# A nanobody against the copper chaperone CopZ

The target is the copper chaperone CopZ from Bacteroidota, possibly just one domain of it.

Target sequence: MKTIIEIQNLKCGGCEKTITDNLSKIAGVSDVVVDHETSTVNLEYVSEDSLRKVIEKLSKLGYPVTGEKNDIGKKATSYVSCMIGKITS

Starting nanobody, numbered sequentially rather than by an antibody scheme: QVQLQESGGGLVQAGGSLRLSCATSTHLSSLEAVAWFRQAPGKEREFVAVLYIGSGSTDYANSVKNRFTISRDNAKNTVYLQMNSLKPEDTAVYYCAAFQLVERLGVRLLQLNWGQGTQVTVSS

Co-folded model of the target and the binder:
């Protein structure tokens, strides 16, 4: 299933390859795309275990998922528009 | 996970009309958006139209503006794509997609779910 995850500490595009390379190695994770403008990771995962490994890996890389104060709901329209754009590119 | 089922595809002559349906397994109010995409043989999947559920706003690809209309029926949990003035270039498999905020492992995520697709063939 295709998902957007909001992450912390993403300041520029230089970190995108590190995140992409590390997350793509996780079994059941594919199509990883990082968007530094929105501080988000787009990916496809097959199981809750794969998602758990993504969250753990992002934390170890220094880009932890935005947890309790996640405001993805406030930005949902913007993130939908972004995800549509990435699908069609 | 929301389940999506498209229907209404078929063969139609150029200039004709079809209405596609996307039945969802949940109330539309639980979704952020429903969109239509299409994929012709040998091409990438492309955006067609989107309906943002909360605001009611819509947007369309330039190639289908003024010919296609996205709409909904909340009572039936269904989103429609009315396709008028069809052209051979509109021939494709049409997919609906739902965007839903879900909570997993204590984190809120925006998830995309796809339907299986319905074939639309426009003959000249």
């Amino acid at each position: 299933m295709k998902t957007i995850i909001e992450i912390q500490n993403l300041k520029c595009g230089g970190c995108e390859k590190t995140i992409t390379d590390n997350l793509s190695k996780i079994a059941g994770v594919s199509d990883v795309v990082v968007d530094h403008e929105t501080s988000t990771v787009n990916l496809e995962y097959v199981s809750e275990d794969s998602l758990r490994k993504v969250i753990e890996k992002l934390s170890k890389l220094g880009y932890p998922v935005t947890g309790e104060k996640n405001d993805i709901g406030k930005k949902a329209t913007s993130y939908v528009s972004c995800m549509i754009g990435k699908i069609t590119s | 996970q929301v389940q999506l089922q498209e229907s209404g595809g078929g063969l139609v002559q150029a200039g004709g009309s079809l209405r596609l349906s996307c039945a969802t397994s949940t109330h539309l109010s639980s979704l952020e958006a429903v969109a239509w995409f299409r994929q012709a043989p040998g091409k990438e999947r492309e955006f067609v139209a989107v309906l943002y559920i909360g605001s009611g706003s819509t947007d369309y690809a330039n190639s289908v503006k003024n010919r296609f209309t996205i709409s909904r029926d909340n009572a039936k949990n269904t989103v429609y794509l009315q396709m008028n003035s069809l052209k051979p270039e509109d021939t494709a498999v049409y997919y609906c997609a739902a965007f839903q905020l879900v909570e997993r492992l204590g984190v809120r995520l925006l998830q995309l779910n796809w339907g299986q697709g319905t074939q639309v063939t426009v003959s000249s």

All structures and binding outcomes here are computed predictions, with no measurements behind them.

## The CDR3 loop

The binder's Arg104 rests against target Leu51. Does Arg104→Gly undermine the starting design's predicted binding? Yes, it does, and no reliable pose emerges. Glycine removes the side chain and frees the backbone, either of which could unsettle the loop.

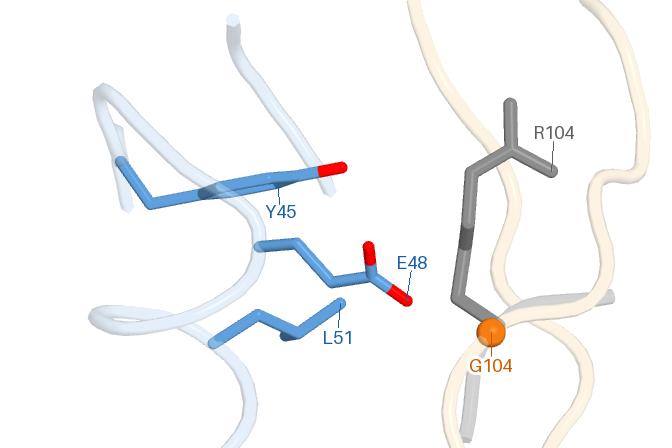
Arg104→Gly near target Tyr45, Glu48 and Leu51, with the old side chain gray, the new one orange and the target's residues blue. Here and below, any dashes link polar atoms that lie close in one sampled model; the discussion ignores those that don't recur across predictions.

Binder Arg108 makes a backbone hydrogen bond with target Asn70. Does Arg108→Ile damage the interface? No, predicted binding holds about level, so the starting design stays. Isoleucine lies against target Lys69 and Ile72, perhaps making up in nonpolar contact for the lost bond.

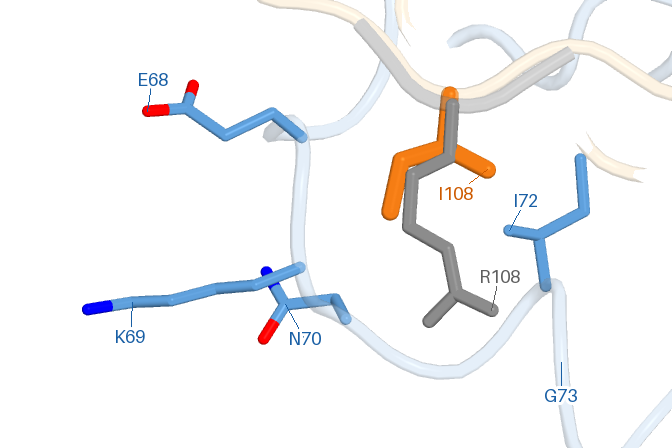
Arg108→Ile beside target Lys69, Asn70 and Ile72.

Binder Leu105 touches target Glu48, Leu51, Arg52 and Ile55. Leu110 pairs its backbone with target Ile4 and packs against Ile4, Tyr79 and Val80. With Leu105→Ile/Leu110→Val, is binding tightened or loosened? Loosened, by the prediction, and the placement becomes uncertain. Both new side chains branch next to the backbone and may fit less well, though either could be responsible.

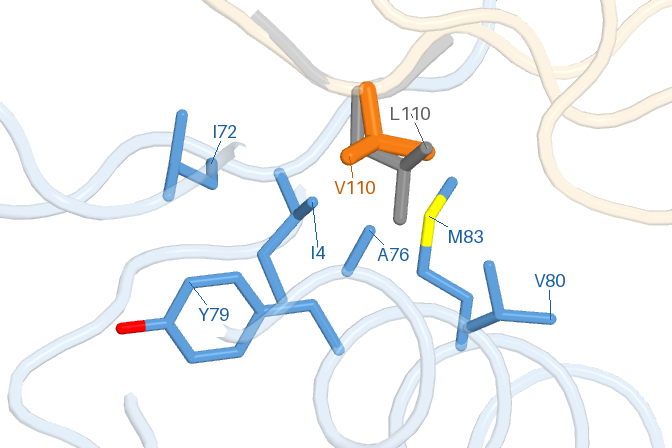
Leu110→Val among target Ile4, Tyr79 and Val80.

Like Leu110, binder Leu112 pairs backbone to backbone, in its case with target Lys2, and it also touches Met83 and Ile87. Does Leu110→Ile/Leu112→Ile bind more tightly or more loosely? More loosely, in the model, with no dependable pose. Isoleucine is just as hydrophobic as leucine, so shape probably matters at one or both positions.

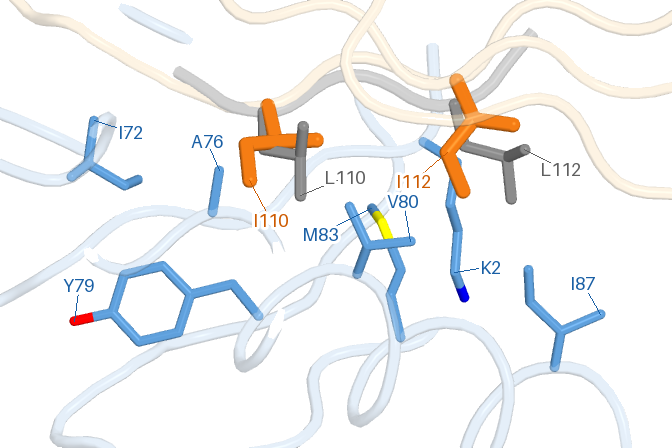
Leu110→Ile/Leu112→Ile near target Lys2, Tyr79, Val80 and Met83.

Binder Leu109 sits against target Thr3, Ile5 and Leu51, the last shared with Arg104. Is binding preserved in Arg104→Tyr/Leu109→Trp? No, it is predicted to fall, and the complex cannot be modelled with confidence. Two large rings may crowd this patch, but their effects cannot be separated.

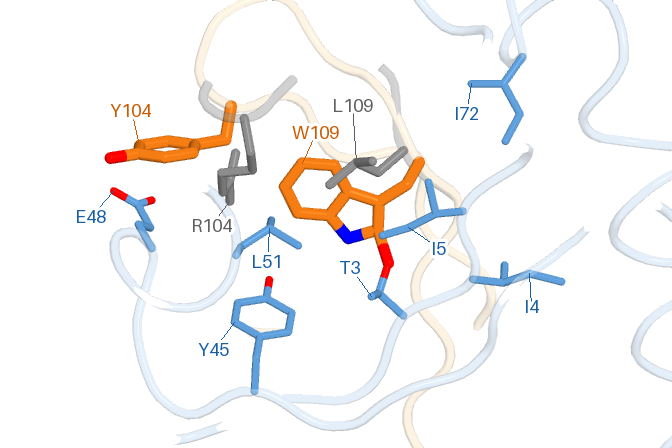
Arg104→Tyr/Leu109→Trp near target Thr3, Ile5 and Leu51.

## CDR2 and the CDR3 strand

In CDR2, binder Tyr52 covers target Thr77 and Val80, while Leu110 still lies against Ile4, Tyr79 and Val80. Should Tyr52→Phe/Leu110→His go forward? No, it is predicted to weaken binding and gives no trustworthy pose. A polar histidine in hydrophobic surroundings is a plausible cause, although tyrosine's missing hydroxyl may also count.

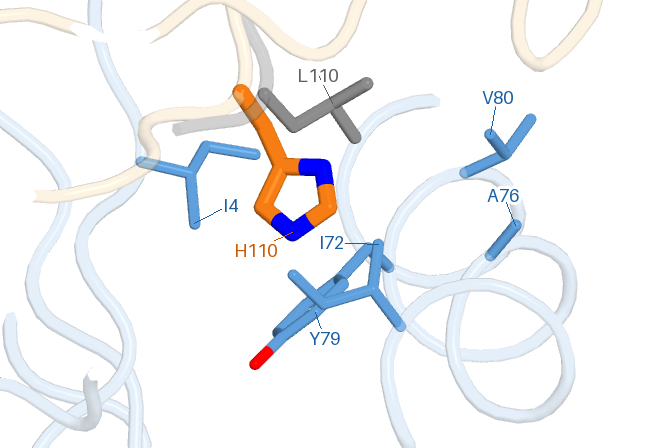
Leu110→His among target Ile4, Tyr79 and Val80.

Binder Val50 leans on target Ile84. Does Val50→Ser undermine predicted binding? No, it keeps pace, though it is not adopted. Serine only grazes Ile84, while binder Tyr52 gains a hydrogen bond to target Ser81, which may offset the loss.

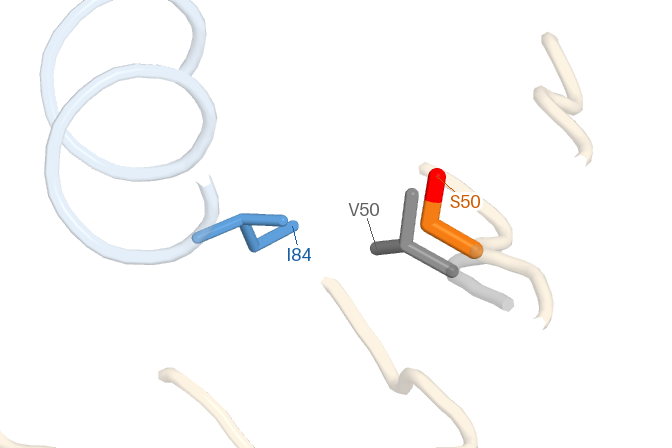
Val50→Ser beside target Ile84.

Binder Leu112 reaches target Lys2, Met83 and Ile87. Does Leu112→Met damage the interface? No, computed binding is about the same, and the starting design remains the best so far. Methionine keeps the same partners and the backbone bond, as suits a flexible, nonpolar side chain of similar size.

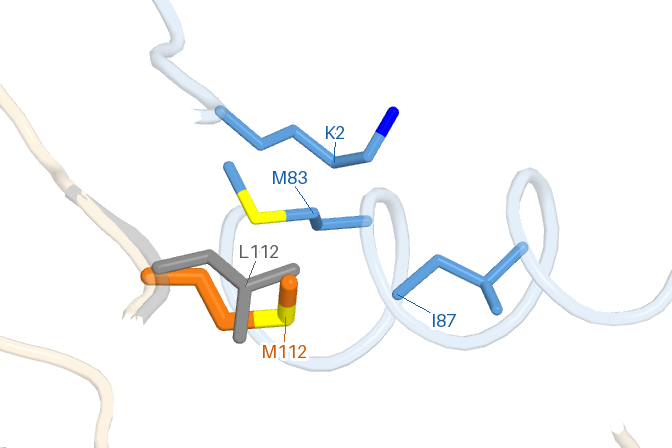
Leu112→Met with target Lys2, Met83 and Ile87.

Another candidate changes both Tyr52, on target Thr77 and Val80, and Leu112, on target Lys2, Met83 and Ile87. With Tyr52→Asn/Leu112→Tyr, is binding tightened or loosened? Greatly tightened, by the prediction, making this the best design so far.

Asn52 hydrogen-bonds to target Thr77. Tyr112 keeps the backbone bond, touches target Lys2, Thr3, Ile4, Asn42 and Met83, and hydrogen-bonds to Asn42. The pose also shifts: binder Phe37 moves from target Ile84 and Ile87 to Val80 and Met83, binder Phe47 reaches Ser81, and binder Ala33 leaves Val80. The new bonds and new seating may all contribute, and neither replacement can claim the gain alone.

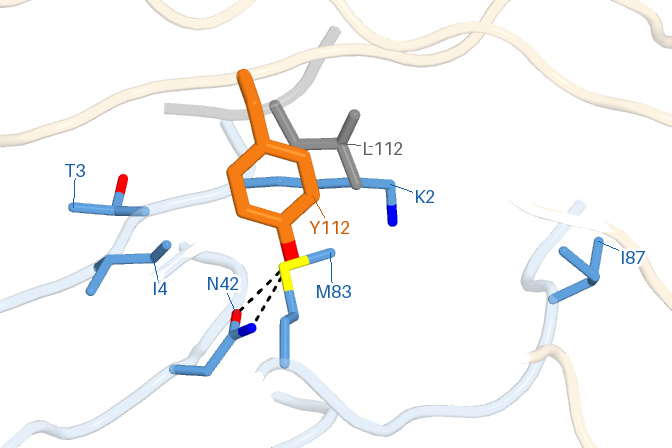
Leu112→Tyr among target Lys2, Ile4, Asn42 and Met83.

Binder Tyr112 now stretches from target Lys2 to Asn42 and Met83. Does Tyr112→Thr bind more tightly or more loosely than the best design so far? Far more loosely, in the model. Threonine keeps the backbone bond but touches only Lys2, and neighboring binder Gln111 loses its hydrogen bonds to target Thr3 and Tyr45. Binder Phe99 picks up target Ile4, but this apparently cannot replace the ring's reach.

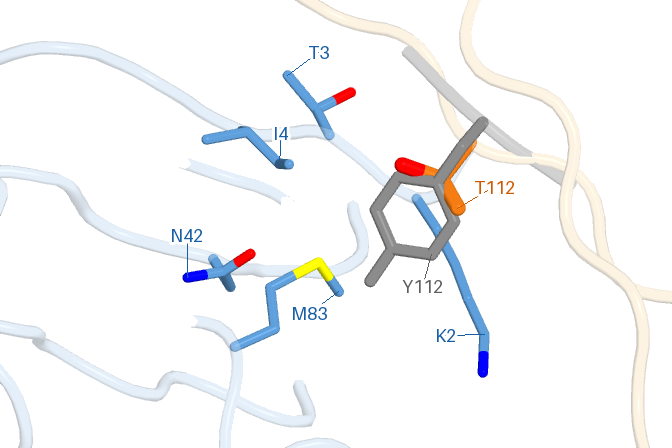
Tyr112→Thr near target Lys2, Ile4, Asn42 and Met83.

Binder Asn52 hydrogen-bonds to target Thr77. Is binding preserved in Asn52→His? No, it is predicted to drop sharply. Histidine packs against Thr77 and Val80 as tyrosine did, without the bond, and binder Phe37 and Ala33 return to their starting partners. A ring here seems to favor the earlier seating, while the smaller amide allows the new one.

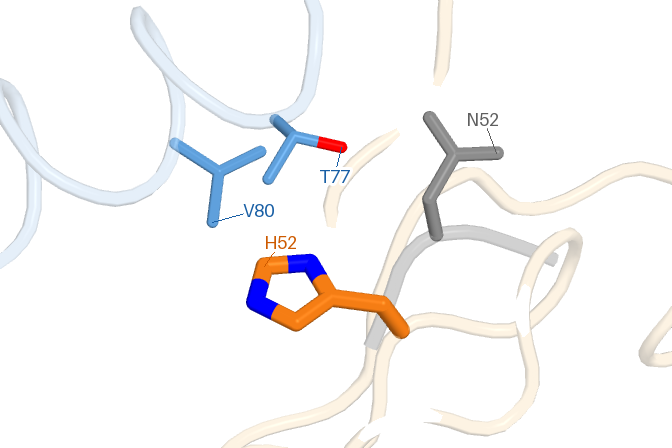
Asn52→His beside target Thr77 and Val80.

## CDR3 side chains and CDR1

In the design carrying Asn52 and Tyr112, binder Arg108 still has its backbone bond with target Asn70. Should Arg108→Ile go forward here? Yes, it improves predicted binding and joins the best design so far. Isoleucine again meets target Lys69 and Ile72. These are the partners it had when it made no difference, so the contacts alone do not explain the gain; the shifted pose may matter.

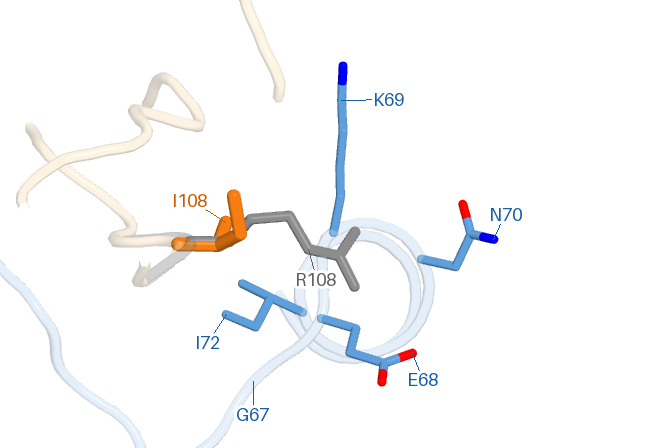
Arg108→Ile alongside target Lys69, Asn70 and Ile72.

Binder Phe99 bridges target Val80 and Met83. Does Phe99→Ile undermine predicted binding? Yes, it does. Isoleucine reaches only Val80, and binder Gln111 loses its bond to target Thr3. Spanning both hydrophobic partners probably takes the larger ring.

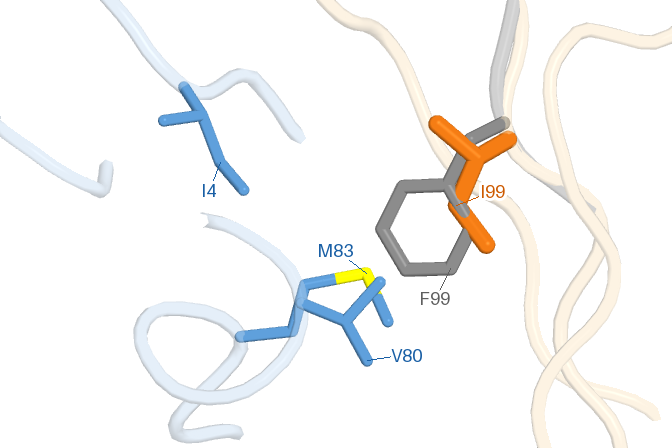
Phe99→Ile near target Ile4, Val80 and Met83.

With Ile108 in place, binder Tyr112 still touches target Lys2, Thr3, Ile4, Asn42 and Met83. Does Tyr112→Thr damage this interface? Yes, predicted binding again suffers badly. Only the backbone bond to Lys2 survives, suggesting that backbone pairing needs a substantial side chain to support it.

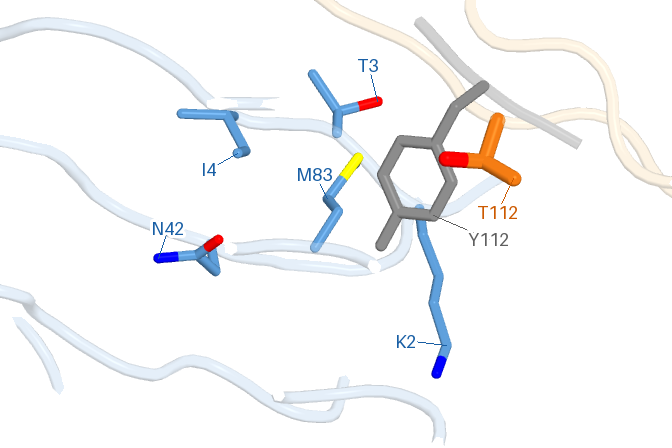
Tyr112→Thr with target Lys2, Thr3, Asn42 and Met83.

Binder Ala35 just brushes target Val80, while Gln111 touches target Met1 and hydrogen-bonds to Thr3 and Tyr45. With Ala35→Trp/Gln111→Phe, is binding tightened or loosened? Loosened, according to the model.

Trp35 reaches target Thr77, Val80 and Ser81, and Phe111 lies against Met1, Thr3 and Tyr45 without hydrogen bonds. New contacts appear at target Ile55, Thr88 and Ser89, but binder Phe37 and Phe47 both lose Val80, and Phe47 loses Ser81. The displaced packing, the missing bonds or both could outweigh the additions.

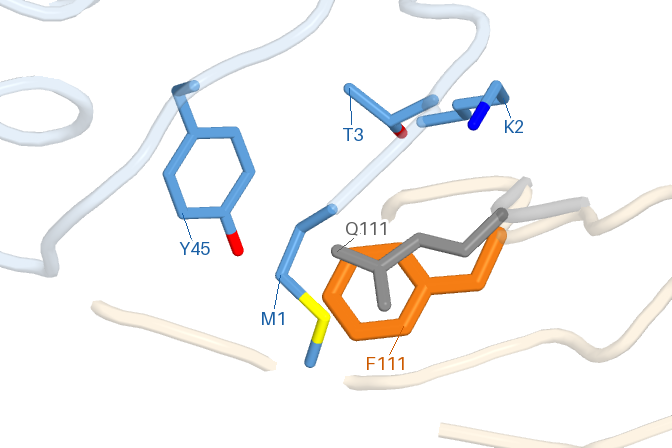
Gln111→Phe beside target Met1, Thr3 and Tyr45.

Binder Leu101 shares target Lys69 and Ile72 with Ile108. Does Leu101→Pro bind more tightly or more loosely? More loosely, by the prediction. Proline makes no lasting contact with the target, and binder Gln111 loses its bond to target Thr3. The compact ring probably falls short of the patch and may also constrain the loop.

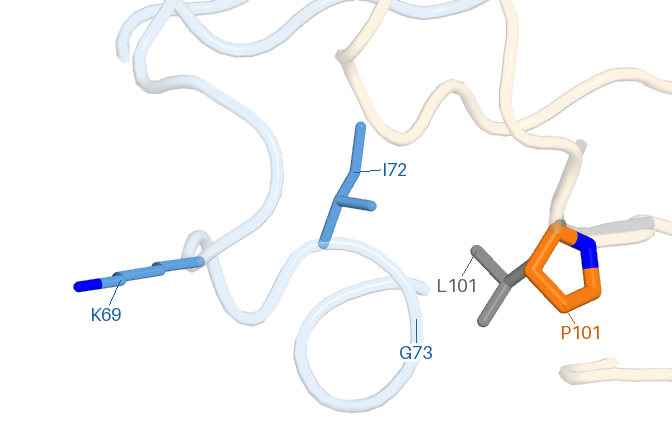
Leu101→Pro near target Lys69, Ile72 and Gly73.

Binder Leu109 lies on target Thr3, Ile5 and Leu51, and Tyr112 extends from target Lys2 to Asn42 and Met83. Is binding preserved in Leu109→Arg/Tyr112→Asn? No, it is predicted to fall steeply, with no convincing pose. Putting a charge on a largely nonpolar patch and removing the tyrosine ring could each be costly.

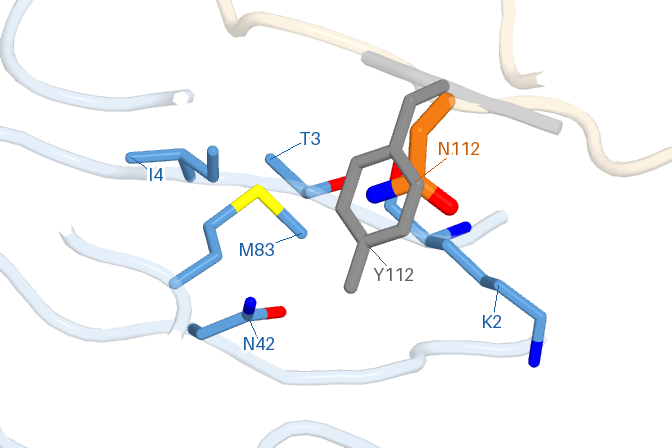
Tyr112→Asn, laid onto the earlier design's pose, near target Lys2, Asn42 and Met83.

In CDR1, binder Glu32 touches target Ala76. Should Glu32→Gln go forward? Yes, it strengthens predicted binding and becomes part of the best design so far. Gln32 rests on target Gly73 and hydrogen-bonds to its backbone. Binder Asn52 also bonds to that backbone, Ser57 bonds to target Thr77 and Val107 reaches target Ile55, although Gln111 loses its bond to target Thr3. Unlike glutamate, the neutral amide can donate a hydrogen bond to a backbone carbonyl, which may explain the gain.

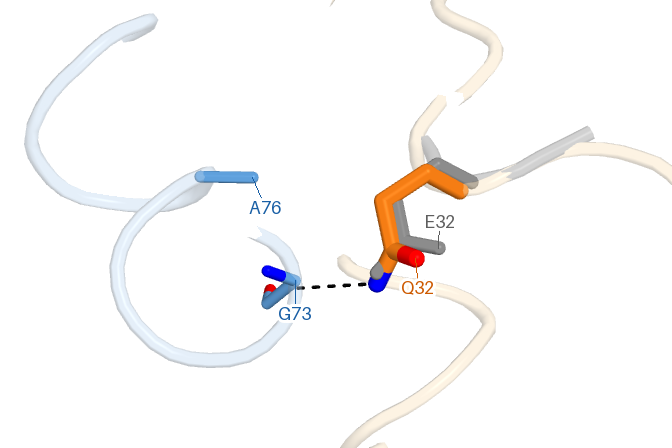
Glu32→Gln beside target Gly73 and Ala76.

Binder Phe99 and Tyr112 both touch target Met83, with Phe99 also on Val80 and Tyr112 paired with Lys2. Does Phe99→Ala/Tyr112→Pro undermine predicted binding? Yes, severely, and no reliable pose remains. Both aromatic rings are gone, and proline lacks the backbone NH used in strand pairing, so there are several possible causes.

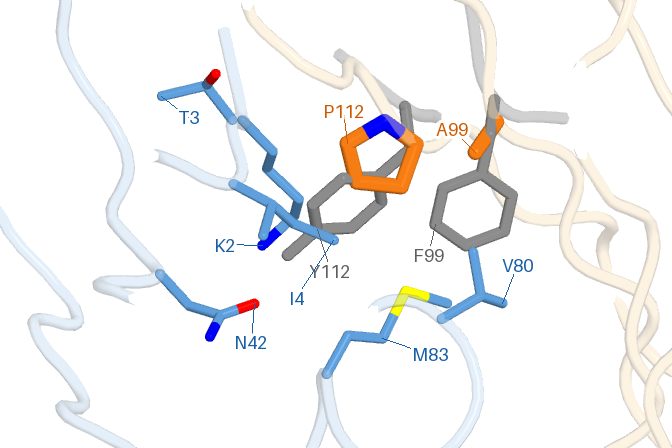
Phe99→Ala/Tyr112→Pro near target Lys2, Asn42, Val80 and Met83.

## The whole interface

The best design overall carries Glu32→Gln/Tyr52→Asn/Arg108→Ile/Leu112→Tyr. It is predicted to bind far better than the starting nanobody, and its interface is modelled with confidence.

Final sequence: QVQLQESGGGLVQAGGSLRLSCATSTHLSSLQAVAWFRQAPGKEREFVAVLNIGSGSTDYANSVKNRFTISRDNAKNTVYLQMNSLKPEDTAVYYCAAFQLVERLGVILLQYNWGQGTQVTVSS

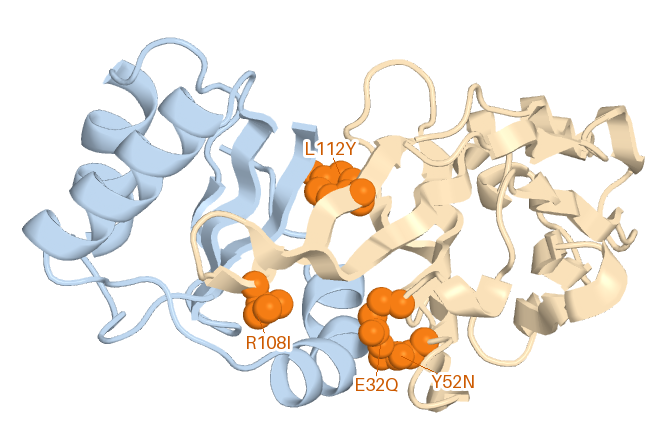
The final complex, with the target pale blue, the binder pale orange and the side chains that differ from the start as orange spheres.

The predictions favor a CDR3 that pairs its backbone with target Ile4 and Lys2 through binder positions 110 and 112. At 112 they favor tyrosine, which packs broadly and bonds to target Asn42. Around it they favor hydrophobic side chains: Phe99 and framework Phe37 on target Val80 and Met83, and Leu101 and Ile108 on target Lys69 and Ile72. Leucines at 105, 109 and 110 and Gln111, bonded to target Tyr45, look worth keeping, though each was only changed in a pair. Near target Gly73 and Thr77, neutral amides at binder positions 32 and 52 are favored.

The predictions argue against shrinking binder residues 99 or 112, and against histidine at 52, proline at 101 and glycine at 104. Added bulk or extra contacts are not enough when they cost the binder its existing hydrogen bonds and packing.